The target is a peptidase C39 domain-containing protein from Comamonadaceae.

Target sequence: MLHSYHCHPRISAGMHGPMLGNQRLHVRQGEVDATCGYHCVLMALMVLGQVRRNALIWDTRDVRLQALRKVAQRYYFDGCEVQELQQQLAPYAEQVHCKELRSRVAERTLDALADGKLCLVCFSTERYMHWVLAVGLRFEAEEPADLLVLDPAMAPIPLVPWNAMLTGWASKQPRRVVAMLSERVNIDAVLVLSPVMQAQEGE

Starting minibinder: SLLKGNYPPGQVAWAEKLIEKMMVKFNKHFDDWAEEQGGTEPAREEAEIAKDYVLSQLVKAGYRFLEDPDFTRGDLIARAEEIV

Co-folded model of the target and the binder:
């Protein structure tokens, strides 16, 4: 077999796409907003067991989620940079470790995903900048090649635990990633997320 | 051939037939999904990748069936149905 797929162990699939047990995981942004970063943070916190989907809809008494949303709403139309996503995650710092990769980004992203961690990935083209949540790897000939991602701008795919890919990730060409639609992109940033108990202490 | 290696031919044939039968259903499911999305080139491309993903999961379960003496034919059927 030429390809194999490894997704985060907590993520499964159902008729509504990516799932965490009985909960739908995928959270889709609106057509006229710039909230991709916020939606990726929510999905990551759901995978890490810090946020339940019902709390997004019904229960607003979660103080950490309220603080996160207060940061996010300031950037509803402008979008978030690395610093703003880190601020959204700050209320969860005792449970979730967040580290921006500053060197060997392509290799360290692959290593993090192979270790069962999550990655927030920012990429850009001439026309836009966008955030996705990387949740796994596609292997080519037993070598990690591509990222499996949850893209908040795209619809979920039934029976599939992800809805997009960043292909060409493992290329020896620095930071060349082809989007699933054959669009060349530049990787602007990667934030690695893991539970504090699993993560090494930051230096 | 979907399942390669030095395995009992009867077990390989049975597992490959099961996988192929399941893939008829999944291929139709993803083709229908792509049409519901508008039948665009991106939707069809995503459907093809989704088919490849599901096939890879069935093949992985097929190898587990061939290699793990405690993983029975019933377990493979259940795993295949669980994907649905």
């Amino acid at each position: 077999m030429l390809h194999s797929y490894h997704c985060h162990p907590r993520i499964s699939a159902g008729m509504h796409g990516p799932m965490l047990g009985n909960q739908r995981l995928h959270v889709r942004q609106g057509e006229v907003d710039a909230t991709c970063g916020y939606h990726c943070v929510l999905m990551a916190l759901m995978v890490l067991g810090q946020v339940r989907r019902n709390a997004l809809i019904w229960d607003t008494r979660d103080v950490r989620l309220q603080a996160l949303r207060k940061v996010a709403q300031r950037y509803y139309f402008d979008g978030c940079e690395v610093q703003e996503l880190q601020q959204q995650l700050a209320p969860y710092a005792e449970q979730v470790h967040c580290k921006e990769l500053r060197s060997r980004v392509a290799e360290r992203t692959l290593d993090a995903l192979a270790d069962g961690k999550l990655c927030l990935v920012c990429f850009s083209t001439e026309r836009y900048m966008h955030w996705v949540l990387a949740v796994g790897l596609r292997f080519e000939a037993e070598e990690p090649a591509d990222l499996l991602v949850l893209d908040p701008a795209m619809a979920p795919i039934p029976l599939v635990p992800w809805n997009a890919m960043l292909t060409g990730w493992a290329s020896k060409q620095p930071r060349r990633v082809v989007a699933m639609l054959s669009e060349r992109v530049n990787i602007d940033a990667v934030l690695v997320l893991s539970p504090v108990m699993q993560a090494q202490e930051g230096e | 051939s979907l399942l390669k290696g030095n395995y009992p031919p009867g077990q390989v044939a049975w597992a490959e037939k099961l996988i192929e039968k399941m893939m008829v259903k999944f291929n139709k499911h993803f083709d229908d999904w792509a049409e519901e999305q508008g039948g665009t080139e991106p939707a069809r491309e995503e459907a093809e990748i989704a088919k490849d993903y599901v096939l890879s999961q069935l093949v992985k379960a097929g190898y587990r069936f061939l290699e793990d003496p405690d993983f029975t034919r019933g377990d493979l059927i259940a795993r295949a149905e669980e994907i649905v």

All structures and effects on binding described here are computed predictions, not measurements.

Trial 1. What does F26→N, in the binder's first helix, do to the starting design?

Result: The swap is computed to be neutral. F26 rests against the target's L159, which the smaller, polar asparagine hardly reaches. Meanwhile, binder F30 picks up a contact with target P158, which may offset the loss. The starting design remains the reference, the best design so far and the one each new trial builds on.

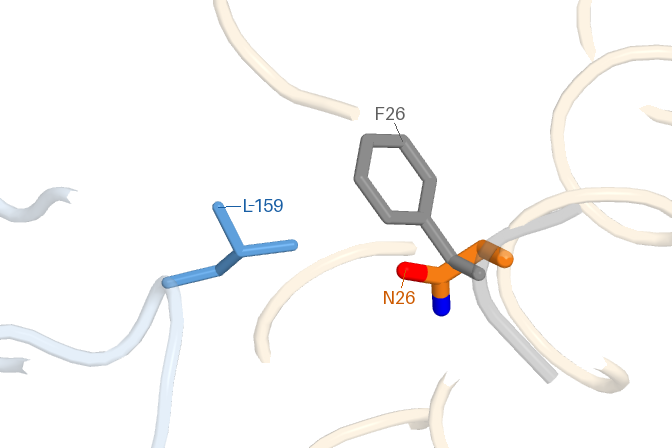
F26→N beside target L159, with the old side chain in gray, the new one in orange and the target in blue. Each close-up shows one of several predicted models, with close polar atoms joined by dashes; the text follows the consensus of the predictions, so the two can differ.

Trial 2. How does the binder fare with Y53→V in its second helix?

Result: This change is computed to be strongly unfavorable. Y53 lies against the target's Y5, V160, P161 and W162, a patch of rings and nonpolar side chains. With valine, the binder cannot be placed reliably, so there are no new contacts to read. Valine is probably too short to cover the patch, and the reference keeps its tyrosine.

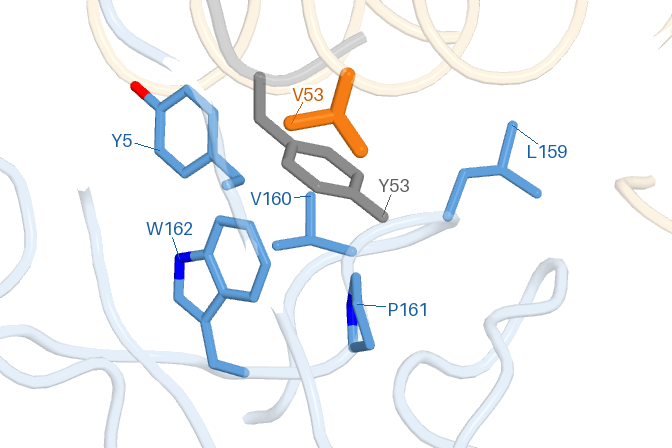
Y53→V with target residues Y5, L159, V160, P161 and W162.

Trial 3. What happens when F30→Y adds a hydroxyl to the first helix?

Result: The addition is computed to be unfavorable, and F30 stays. The phenylalanine contacts target V160, while the tyrosine variant yields no trustworthy arrangement of the complex. One possible reason is that a hydroxyl is costly to bury against a nonpolar loop without a hydrogen bond partner.

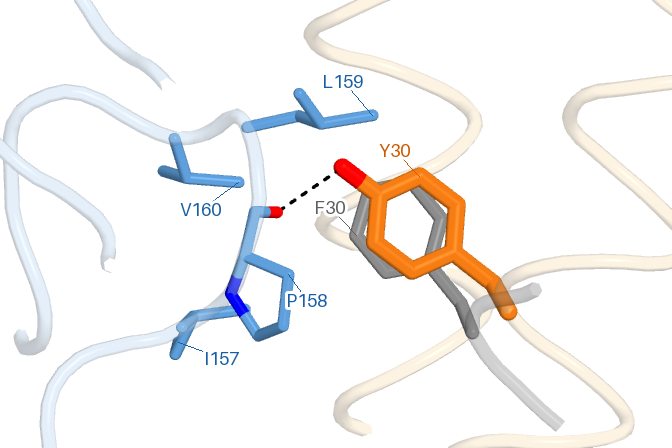
F30→Y with target residues I157, P158, L159 and V160.

Trial 4. One position earlier in that helix, what is the effect of H29→I?

Result: Isoleucine is computed to be favorable. The histidine touches target L159, and its replacement holds that contact while also reaching target M15. A branched hydrocarbon plausibly suits these greasy side chains better than a polar ring does. H29→I becomes part of the reference.

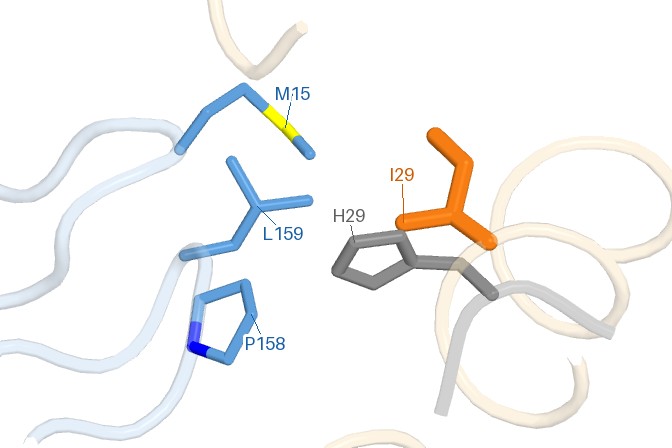
H29→I alongside the target's M15, P158 and L159.

Trial 5. What comes of trading a charge for a hydrocarbon with E46→L, in the second helix?

Result: The trade is computed to be strongly favorable. In the reference, E46 sits against target I157 and A179, neither of which can balance its charge. Leucine settles instead on V177 and V178, in a target strand. The first helix gains contacts too, with binder I29, F30 and W33 meeting target P158, I157 and A179, respectively. Taking a carboxylate off this nonpolar surface likely lets both helices fit better, and L46 is carried forward.

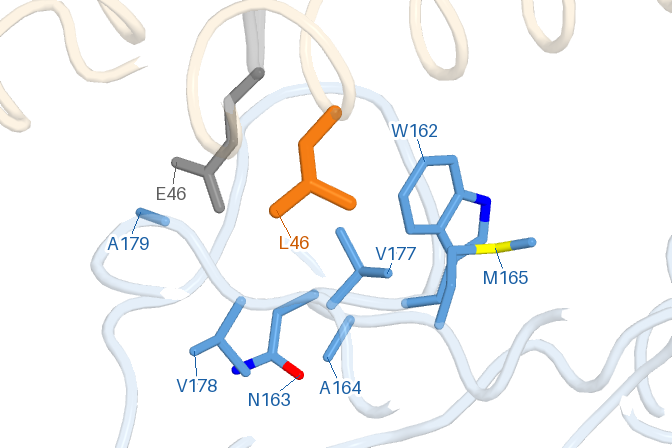
E46→L among target residues W162 to M165 and V177 to A179.

Trial 6. How does Y53→L compare with the updated reference?

Result: It is computed to be unfavorable. Leucine still touches target Y5, V160 and W162, but misses P161. Nearby, binder A50 parts from target W162 and binder D52 loses its hydrogen bonds to target H3, although binder I49 gains target Y5. The long, flat tyrosine seems to span this patch better, so it stays.

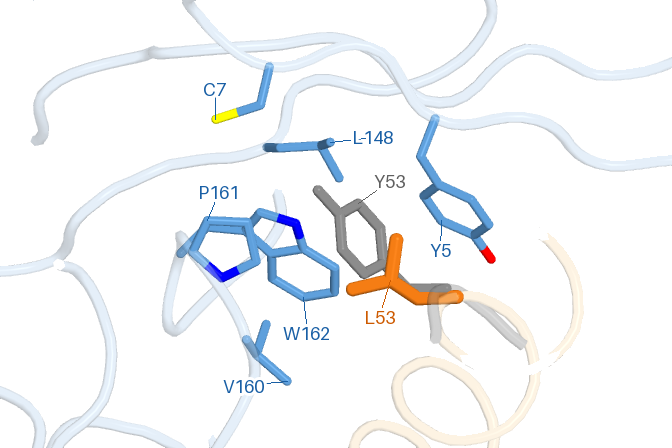
Y53→L with target residues including Y5, V160, P161 and W162.

Trial 7. Near the start of the second helix, what does A43→T do?

Result: The computed effect is neutral. A43 touches target A179 and shares a backbone hydrogen bond with it, whereas threonine makes no lasting contact. Binder W33, Q37 and T40 also let go of A179. In exchange, binder P42, E45 and L46 meet target M180, V178 and A164, respectively, which may balance the losses. The reference keeps alanine.

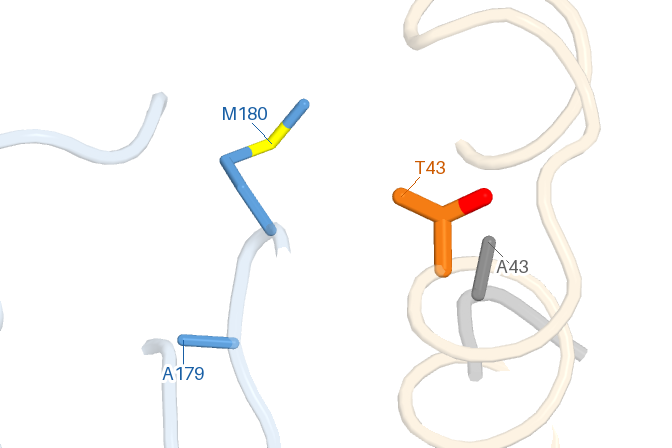
A43→T next to target A179 and M180.

Trial 8. What if E45→Y puts an aromatic ring on the second helix?

Result: This swap is also computed to be neutral, and is not kept. Glutamate only grazes target V177, while tyrosine lies against it. Binder L46, I49 and Y53 add contacts with target M165, Y5 and L148, respectively. The contacts do not explain why the extra packing brings no predicted benefit.

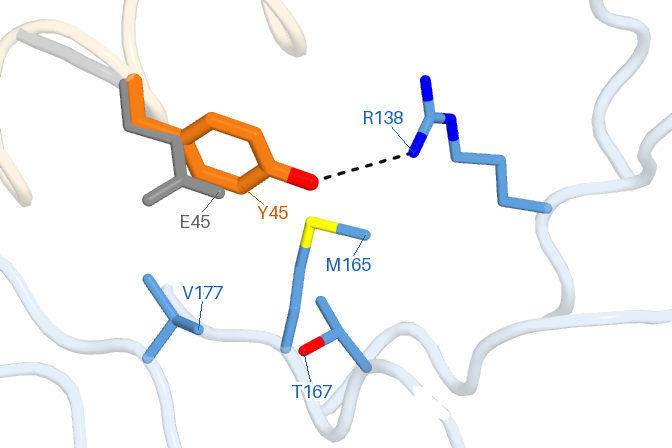
E45→Y with target residues R138, M165, T167 and V177.

Trial 9. How does the second helix respond to L46→I + I49→D?

Result: Together, the swaps are computed to be unfavorable. I46 keeps leucine's contacts with target V177 and V178. Position 49 changes more: isoleucine lies on target W162 and M165, while aspartate leaves W162, stays by M165, hydrogen bonds to target Y5 and forms a salt bridge with target R138. Binder I29 and F30 also lose target P158 and I157, respectively. The new polar bonds may not repay the cost of stripping water from a charge, though neither swap is tested alone. Both are dropped.

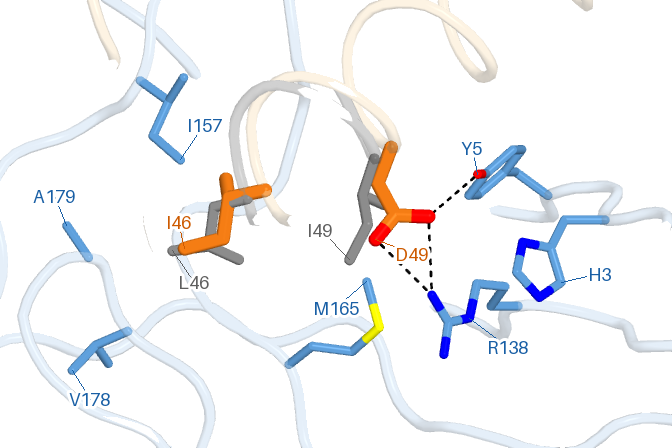
L46→I + I49→D with target residues including Y5, R138, M165 and V178.

Trial 10. What follows when F26→A + F30→L replaces two rings in the first helix?

Result: The pair is computed to be favorable. A26 scarcely reaches target L159, where F26 rested, and L30 sits on target P158 in place of F30's contacts with I157, L159 and V160. In the second helix, L46 gains target I157 and A50 gains target V160, although D52 loses its hydrogen bonds to target H3. Smaller side chains may let the target loop nestle closer to the second helix, but the credit cannot be assigned to either swap alone. Both enter the reference.

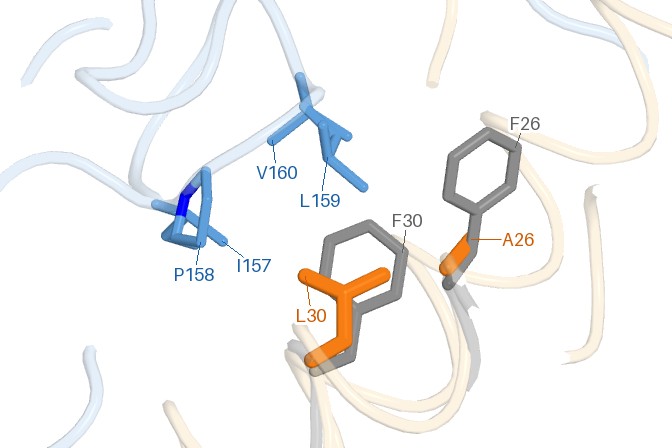
F26→A + F30→L beside target residues I157 to V160.

Trial 11. In this new setting, what is the outcome of Y53→I?

Result: Isoleucine here is computed to be unfavorable. Like leucine, it retains target Y5, V160 and W162 but gives up P161. Binder I49 shifts from target M165 toward Y5, binder A50 loses target W162, and binder D52 no longer hydrogen bonds to target Y5. Valine, leucine and isoleucine all fall short, suggesting that the site needs tyrosine's reach and shape as well as a nonpolar surface. Y53 is retained.

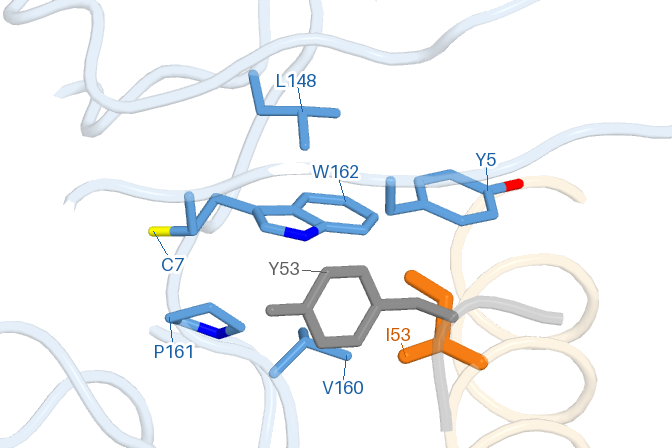
Y53→I with target residues including Y5, V160, P161 and W162.

Trial 12. What does L46→F + V84→S, in the second helix and at the binder's end, bring?

Result: This combination is computed to be unfavorable, leaving the reference unchanged. F46 keeps leucine's target partners, I157, V177 and V178, and adds W162, N163, A164 and A179. However, binder W33 and T40 lose their hydrogen bonds to the target backbone at P156 and A179, and binder Q37 comes off A179. Position 84 only brushes target L159 with either side chain. The bulky ring may be wedging its neighbors away, though a contribution from serine cannot be excluded.

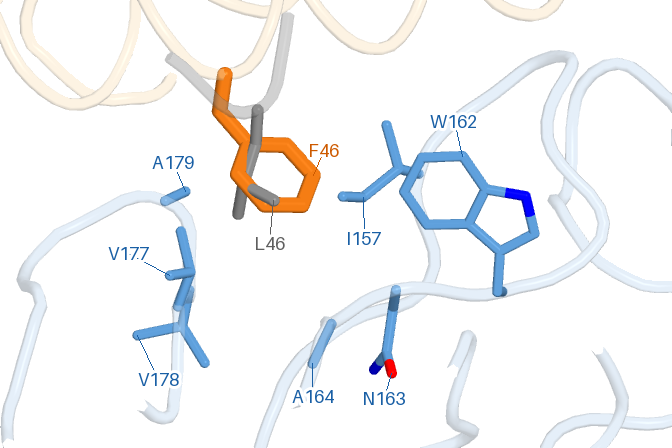
L46→F among target residues I157, W162 to A164 and V177 to A179.

Trial 13. How does the second helix take a small polar side chain, with A43→S?

Result: Serine is computed to be neutral. It preserves alanine's contact and backbone hydrogen bond with target A179, and the hydroxyl appears to add nothing. A43 stays in the reference.

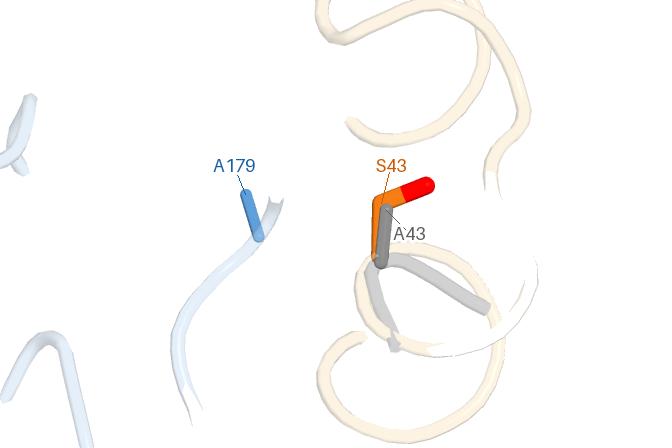
A43→S beside target A179.

Trial 14. What happens when A50→E adds a charge midway along the same helix?

Result: The swap is computed to be unfavorable and is set aside. Alanine fits against target V160 and W162. Glutamate touches both and extends to target I157, but binder L46 loses I157 and binder W33 loses its hydrogen bond to target P156. A long, charged side chain probably crowds this nonpolar spot.

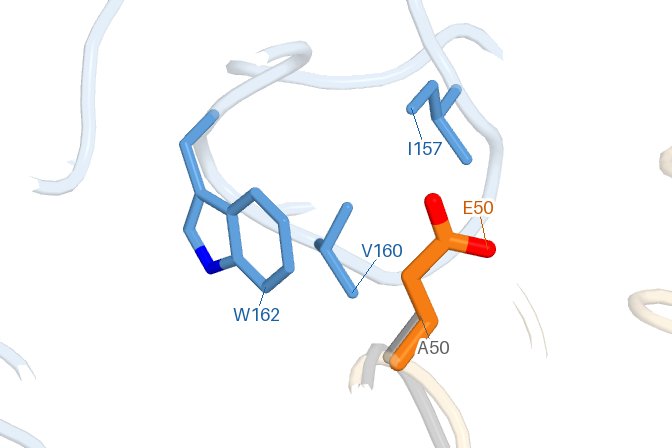
A50→E with target residues I157, V160 and W162.

Trial 15. What is the effect of F71→Y, in a binder loop?

Result: It is computed to be neutral. Neither ring makes sustained contact with the target, which likely explains why the hydroxyl matters so little. The reference keeps F71.

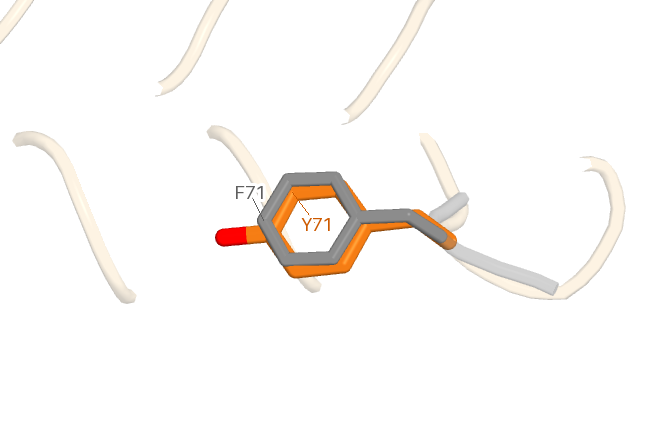
F71→Y, with no target residue close enough to be drawn.

The best design overall carries F26→A + H29→I + F30→L + E46→L. Relative to the start it is computed to be strongly favorable, and its interface is predicted with confidence.

Final sequence: SLLKGNYPPGQVAWAEKLIEKMMVKANKILDDWAEEQGGTEPARELAEIAKDYVLSQLVKAGYRFLEDPDFTRGDLIARAEEIV

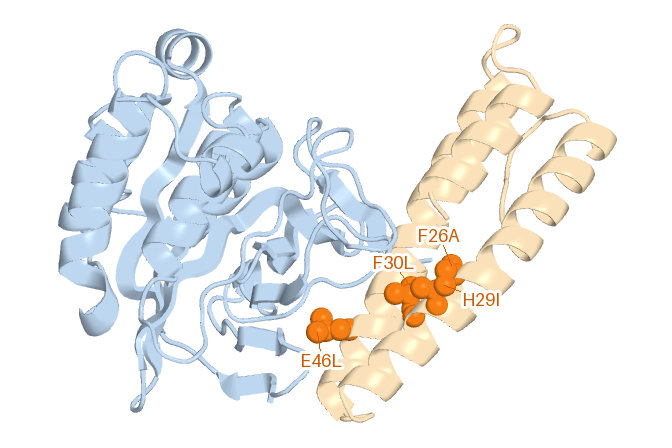
The whole final complex, with the target in pale blue, the binder in pale orange and the side chains that differ from the start as orange spheres.

The predictions favor a binder that covers the target's I157 to W162 loop and the strand at V177 and V178 with well-sized nonpolar side chains. On the binder, that means leucine at 46, the largest gain from a single swap, isoleucine at 29 against target M15 and L159, and tyrosine at 53 across target Y5, V160, P161 and W162. Binder I49 and the small A50 fill in around target W162, while A26 and L30 are favored as a pair. Around this core, binder W33, T40, A43 and D52 supply modelled hydrogen bonds.

The predictions disfavor glutamate at binder positions 46 and 50, aliphatic replacements for Y53, and tyrosine at 30. Aspartate at 49 and phenylalanine at 46 are also suspect, though each is seen only alongside another swap. The swaps tried at 43, 45 and 71 make little difference. Extra contacts alone do not improve predicted binding: this target seems to want side chains that fit its nonpolar surface without displacing their neighbors.